# Mutating a minibinder against a DUF2249 domain-containing protein

The starting design was a 67-residue helical minibinder set against a DUF2249 domain-containing protein from Gammaproteobacteria.

Target sequence: MELRLDVRELEPPVPLERILETLEELPSDDWLKVRHSREPYPLYSLLREMGFDWSTKWQNSECIILIWHAGSPPPGDSGRRL

Starting design: LSERERRNRLLIRAYRILLPEMRRMMGSSPELDSKIRSARRALREGSEAGLAEVARILREYFREAFQ

Here is the predicted structure of the unmutated complex.
């Protein structure tokens, strides 16, 4: 299942805090889709240290980040197309 | 654990990872080093006031990193 989180209008450090809170509840077979107004480079250090993989792409001037548990299957074909 | 306590533990863990990154990104200065020491002390104590102080310090870092 895809969980979705939109943090585009939130001020730092709130986007990071919301992402982390959601990831703590993320089931091993699910993934989180984050919509952000900028690419959140500090997040990547946290994801690496906390055992997550991610994929980032820009779409329509929005930063789209998919996040899932490292070692679990990555998002399916639908996640890649987004 | 209460939701507040769980949230605080999560933030403490995350902030401990971010403080070294902040120093690397923003460069070294006596003022920054002092803030980082104070932040690390606040994280050991885990108080609500200490976590708010660390968040305030990190807000400046996030603004720089999100340029």
């Amino acid at each position: 299942m895809e969980l979705r989180l939109d943090v585009r209008e939130l001020e730092p450090p709130v986007p990071l805090e919301r992402i982390l809170e959601t990831l703590e509840e993320l089931p091993s077979d699910d993934w989180l889709k984050v919509r952000h107004s900028r690419e959140p480079y500090p997040l990547y250090s946290l994801l690496r240290e906390m055992g997550f993989d991610w994929s980032t792409k820009w779409q329509n001037s929005e930063c789209i980040i998919l996040i899932w548990h490292a070692g679990s299957p990555p998002p399916g074909d639908s996640g890649r197309r987004l | 654990l209460s939701e507040r306590e769980r949230r605080n533990r999560l933030l403490i863990r995350a902030y401990r990872i971010l403080l070294p990154e902040m120093r690397r990104m923003m460069g070294s200065s006596p003022e920054l080093d002092s803030k980082i020491r104070s932040a690390r002390r606040a994280l050991r104590e885990g108080s609500e006031a200490g976590l708010a102080e660390v968040a305030r310090i990190l807000r400046e870092y996030f603004r720089e990193a999100f340029q």

Along binder helix 1, Arg7, Leu10, Leu11 and Tyr15 faced the target helix bearing Glu17, Leu20 and Glu21, while Ala14, Ile17 and Leu18 covered target Leu46. Binder Tyr61, Phe62, Ala65 and Phe66, from helix 3 and the tail, gathered around target Pro42. All structures and effects on binding described here were computed, not measured.

## Design 1: R7N+L10D+L18F+F62I

The predicted interface for R7N+L10D+L18F+F62I was far worse than that of the parent sequence, the best design so far. No reliable pose emerged. Losing Arg7's salt bridge to target Glu21 and placing aspartate near that acid may have contributed.

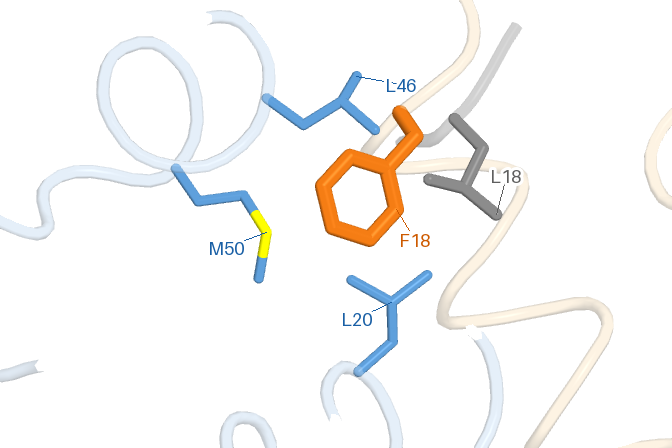
L18F overlaid near target Leu20, Leu46 and Met50, with the old side chain gray, the new orange and target residues blue. Throughout, dashed lines are the polar contacts of just the one model drawn; some don't hold up in repeat predictions, and the text doesn't count them.

## Design 2: L18P

L18P was expected to weaken the complex greatly. Leu18 had rested against target Pro42 and Leu46, and the mutant could not be placed reliably. Proline probably both reduced that hydrophobic cover and distorted helix 1.

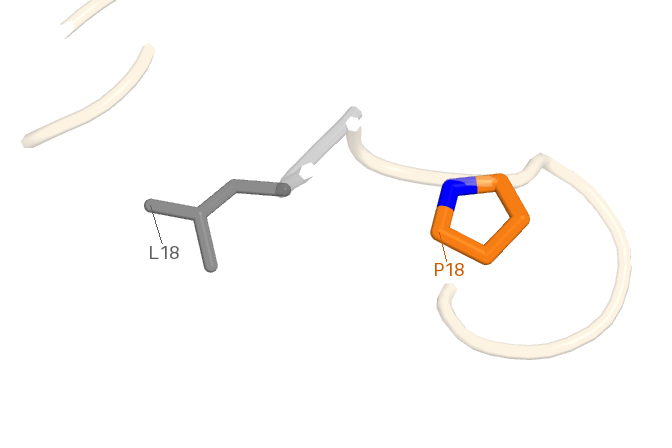
L18P, with the old binder overlaid on the new pose.

## Design 3: L11A+Y15F+L18V+Q67L

L11A+Y15F+L18V+Q67L severely compromised predicted affinity. The pose became uncertain. Two contacting leucines shrank, and Tyr15, which had hydrogen-bonded to target Glu17, lost its hydroxyl; any of these could have mattered.

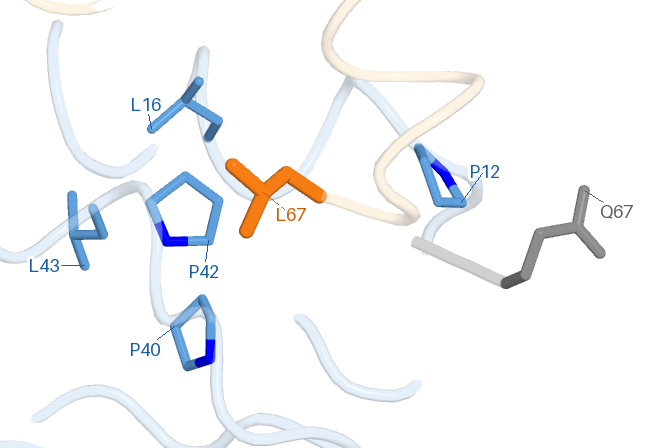
Q67L overlaid near target Pro12, Leu16, Pro40 and Pro42.

## Design 4: L10F+L11V+R13N+Y15F

The L10F+L11V+R13N+Y15F variant was predicted to bind far more weakly than the parent sequence. Leu10, Leu11 and Tyr15 had together engaged target Glu17, Leu20 and Glu21. Their replacements may have fitted poorly, but no dependable pose was available to check.

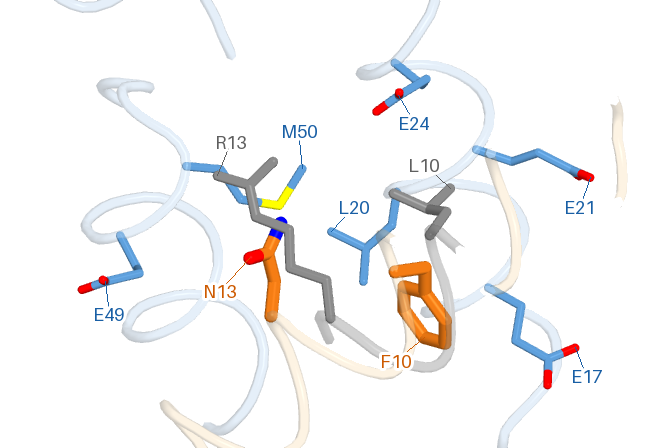
L10F and R13N near target Leu20, Glu21, Glu49 and Met50.

## Design 5: R7V+L10M+R13Y+F62R

The computed interface for R7V+L10M+R13Y+F62R was much poorer. Its geometry was unresolved. Valine could not replace Arg7's salt bridge, and arginine probably suited target Pro12, Pro13, Leu16 and Pro42 less than the nonpolar Phe62 had.

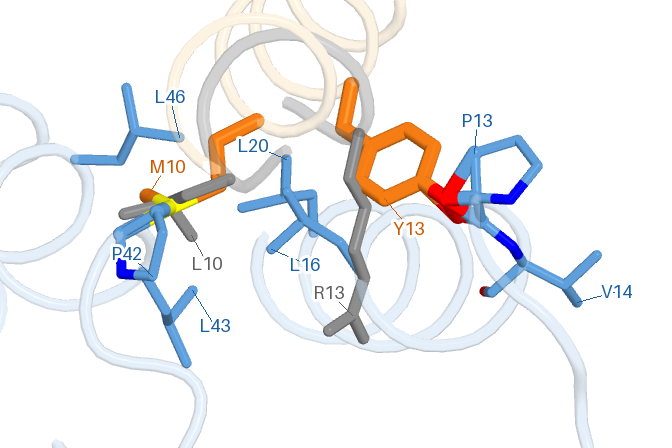
L10M and R13Y overlaid near target Leu16, Leu20 and Leu46.

## Design 6: R59Q

R59Q was expected to leave the complex about as stable, and was not kept. In helix 3, glutamine preserved arginine's hydrogen bond to the target Pro12 backbone and also leaned on that residue, suggesting that the charge was dispensable.

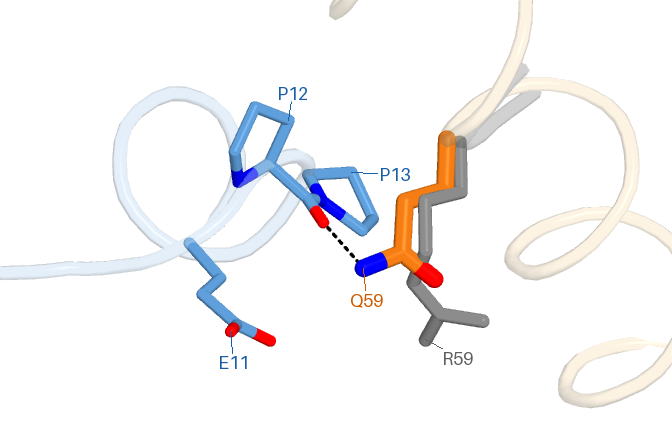
R59Q beside target Glu11, Pro12 and Pro13.

## Design 7: R6M+L10K+E21G+R63Y

R6M+L10K+E21G+R63Y lowered modelled affinity. No trustworthy pose remained. Lysine put a charge where Leu10 had met target Leu20, while glycine removed the side chain touching target Ser45 and may have loosened helix 1.

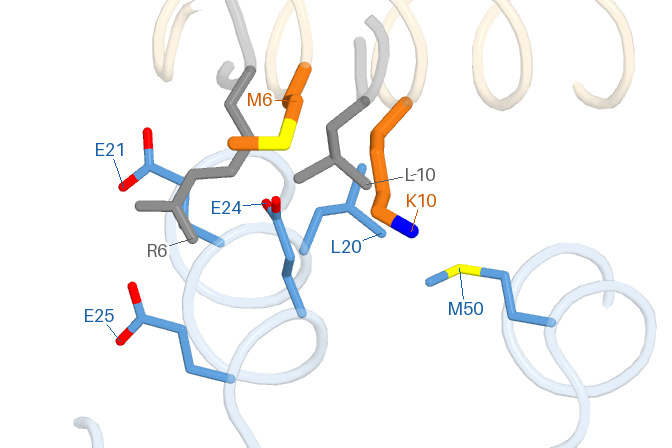
L10K and R6M near target Leu20, Glu21 and Glu24.

## Design 8: E3R

The E3R variant was predicted to bind more strongly and became the parent sequence. Neither residue, early in helix 1, touched the target steadily, so the gain may reflect longer-range attraction to the acidic target helix. Elsewhere, binder Ile17 reached target Met50 and binder Arg59 formed a salt bridge with target Glu17, while binder Phe66 left target Pro40.

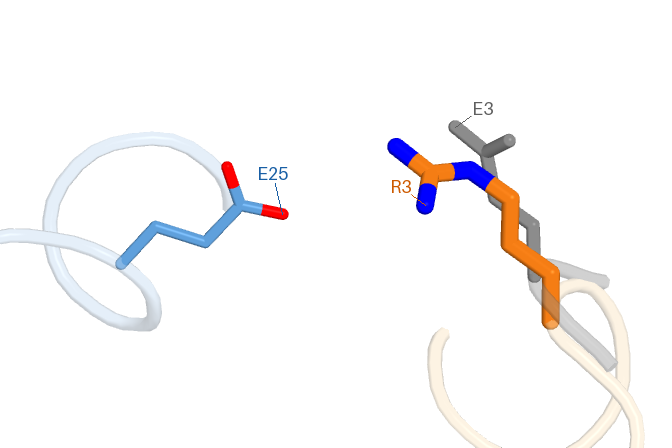
E3R near target Glu25.

## Design 9: R7K+L11Y+I17H+R63I

The predicted interface for R7K+L11Y+I17H+R63I was far worse. Lys7 and Tyr11 made polar bonds to target Glu21, but binder Leu10 lost contact with it. His17 hydrogen-bonded to target Ser45, giving up isoleucine's contacts with target Glu49 and Met50. The new bonds apparently could not repay the lost packing.

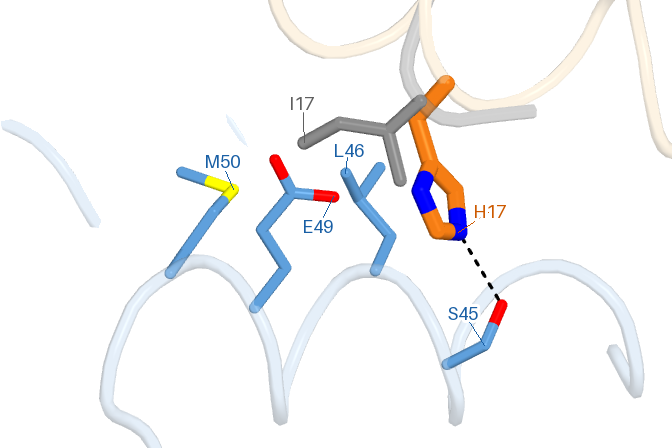
I17H beside target Ser45, Leu46, Glu49 and Met50.

## Design 10: R63G

R63G was expected to strengthen the complex and was carried forward. Arg63, in the tail, had only grazed target Pro12 and Pro13; glycine made no lasting contact. The pose shifted, bringing binder Arg7, Glu21 and Glu64 against target Glu17, Ser45 and Arg38, respectively, while binder Tyr15 and Arg59 lost their bonds to target Glu17. Glycine's flexibility may have let the tail settle better.

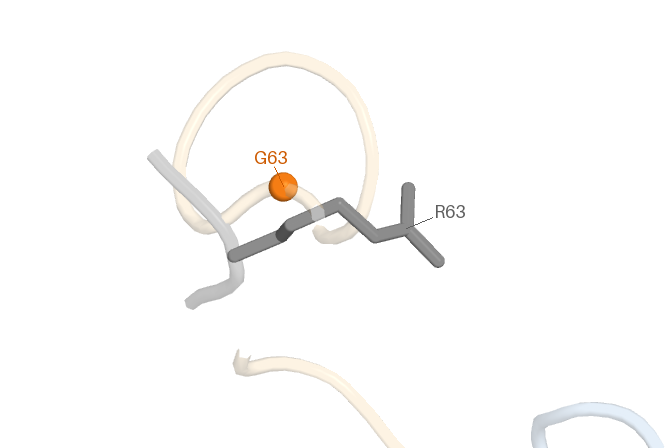
R63G, with the old binder overlaid on the new pose.

## Design 11: R59Y+F62Y+A65V+F66W

R59Y+F62Y+A65V+F66W sharply reduced predicted affinity. Tyr59 gained packing and Tyr62 stayed on target Pro42, but Val65 lost alanine's contacts with target Tyr41 and Pro42, and position 66 moved from target Pro13 to Tyr41. Helix 1 also lost contacts, suggesting that the added bulk unseated the binder.

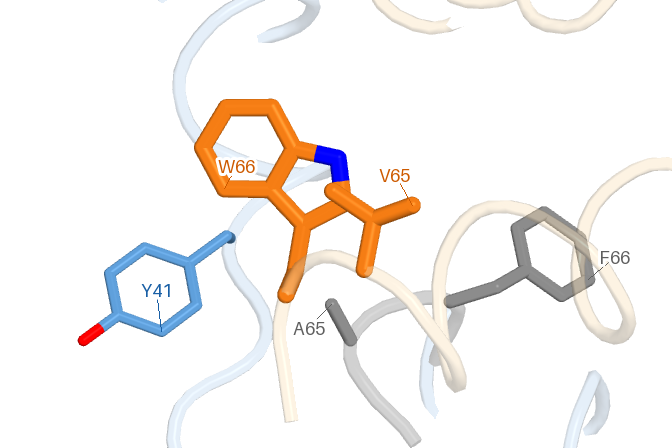
F66W and A65V overlaid near target Tyr41.

## Design 12: R7K+E21D+E48D+A65G

The R7K+E21D+E48D+A65G variant was predicted to bind more tightly and became the parent sequence. Lys7 formed a salt bridge with target Glu17, and the shorter Asp21 hydrogen-bonded to target Ser45; Asp48 had no steady partner. Gly65 only brushed the target, perhaps making room for the new backbone hydrogen bond between binder Phe62 and target Tyr41. No single mutation could be credited.

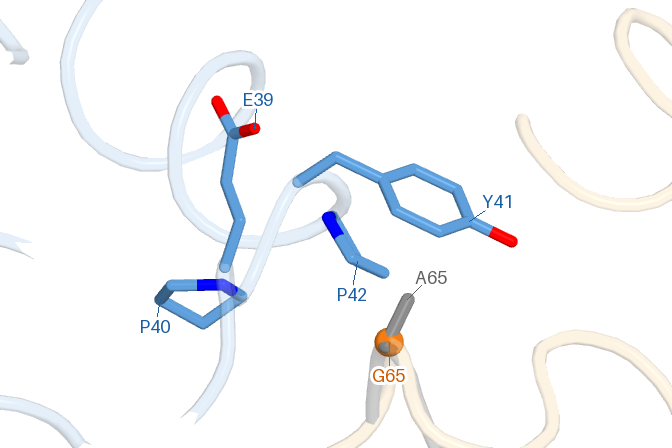
A65G beside target Glu39, Pro40, Tyr41 and Pro42.

## Design 13: S28A

The modelled interface for S28A fell far below that of the parent sequence. Neither loop residue held a target contact, yet the pose moved, parting binder Ile17, Leu18 and Met25 from target Ser45, Pro42 and Tyr41, respectively. Serine may have supported the turn after helix 1.

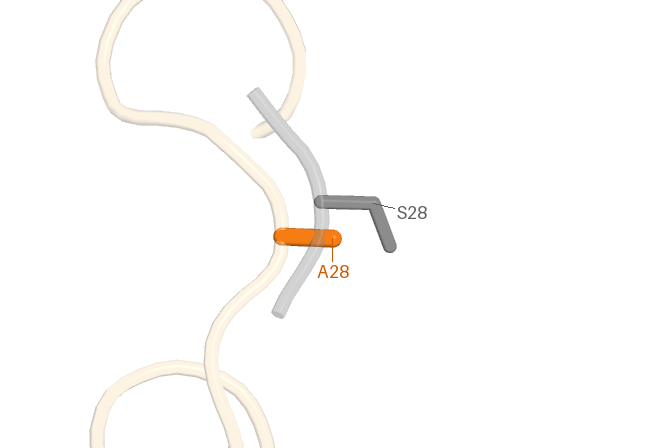
S28A, with the old binder overlaid on the new pose.

## Design 14: L18P

L18P was again expected to weaken the complex severely. Leu18 had still covered target Pro42 and Leu46, and proline left no convincing pose. The intervening gains apparently could not offset a helix breaker here.

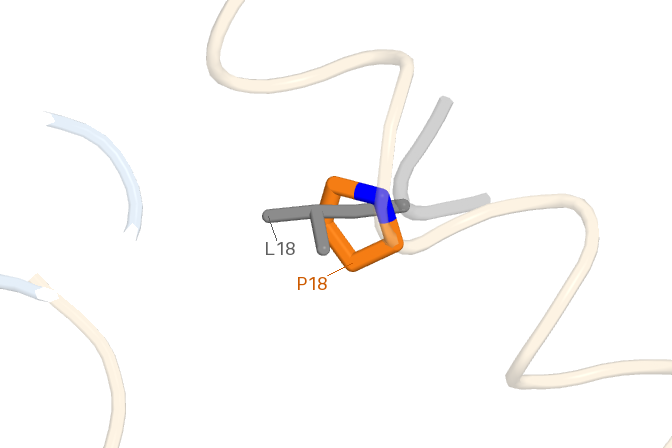
L18P, with the previous binder superimposed on the new pose.

## Design 15: M25L

M25L roughly conserved predicted affinity and was not adopted. Met25, late in helix 1, had lain against target Tyr41, which leucine hardly reached. That contact therefore seemed to contribute little.

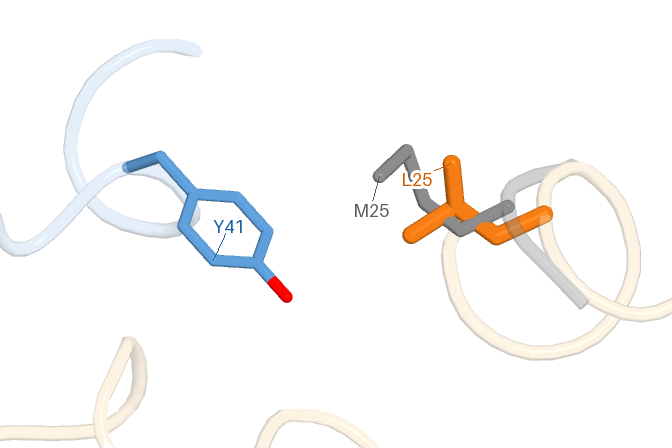
M25L beside target Tyr41.

## Design 16: Y15F

The Y15F variant was predicted to bind much more weakly. Tyr15 by then only skimmed target Pro13 and Leu16, so phenylalanine's lack of contact hardly explained the drop. Binder Arg13, Ile17 and Leu18 lost target Met50, Ser45 and Pro42, respectively, suggesting that the hydroxyl helped position helix 1.

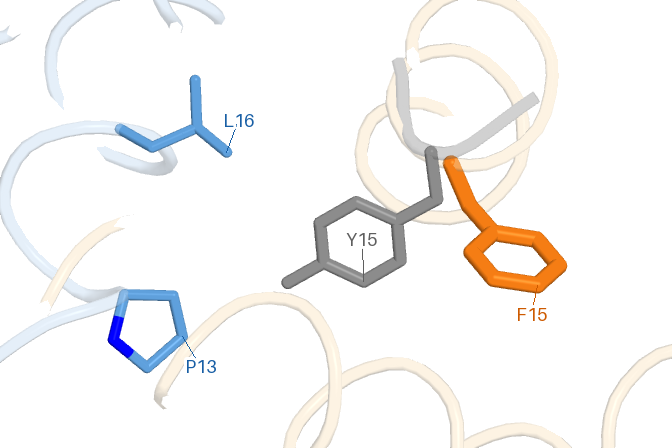
Y15F near target Pro13 and Leu16.

## Design 17: L10Y

The computed interface for L10Y was far worse. Tyrosine kept contact with target Leu20 and Glu21 and hydrogen-bonded to the target Glu17 backbone, but lost target Glu24. Binder Ile17 also left target Ser45, so the larger ring may have disturbed the helix's fit.

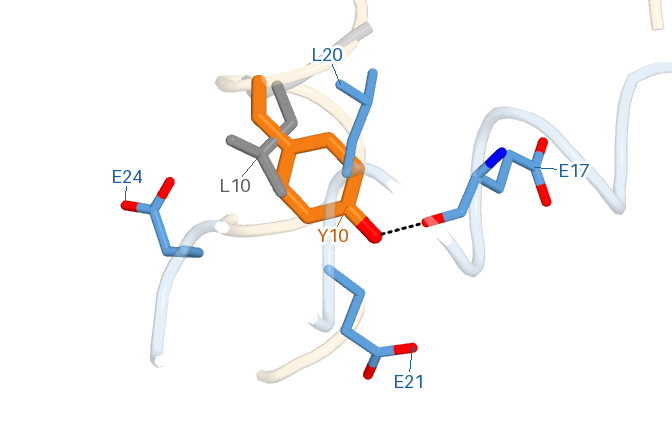
L10Y beside target Glu17, Leu20, Glu21 and Glu24.

## The resulting sequence: E3R+R7K+E21D+E48D+R63G+A65G

Design 12 was the best overall, with a confidently modelled interface and predicted binding far better than at the start.

Final design: LSRRERKNRLLIRAYRILLPDMRRMMGSSPELDSKIRSARRALREGSDAGLAEVARILREYFGEGFQ

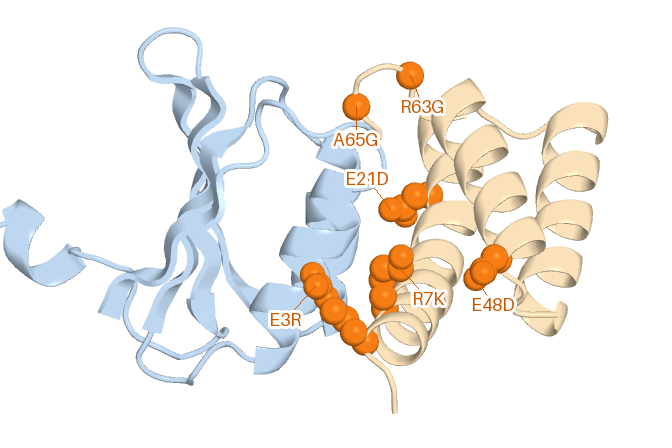
The final complex, with the target pale blue, the binder pale orange and mutated side chains as orange spheres.

## What this target wants from a binder

The predictions favor an intact helix with an aliphatic face: binder Leu10 on target Leu20, Ala14 and Ile17 on target Leu46, and Leu18 across target Pro42 and Leu46. Positive residues suit the acidic edge, where binder Arg3 and Lys7 ultimately paired with target Glu21 and Glu17. A short polar residue, binder Asp21, fits target Ser45.

They also favor a tail combining glycines with aromatic rings: binder Phe62 on target Tyr41 and Pro42, and binder Phe66 on target Pro13 and Leu16. Alongside these, binder Glu64 paired with target Arg38, and binder Gln67 bonded backbone to backbone with target Leu16.

Single mutations argue against proline at binder position 18 and tyrosine at 10, and for keeping Tyr15 and Ser28 despite their scant direct contact. Extra bulk near the tail and charge at position 10 also looked unfavorable, though they were tried only in combinations. A new hydrogen bond did not ensure better predicted binding when helix 1 lost packing.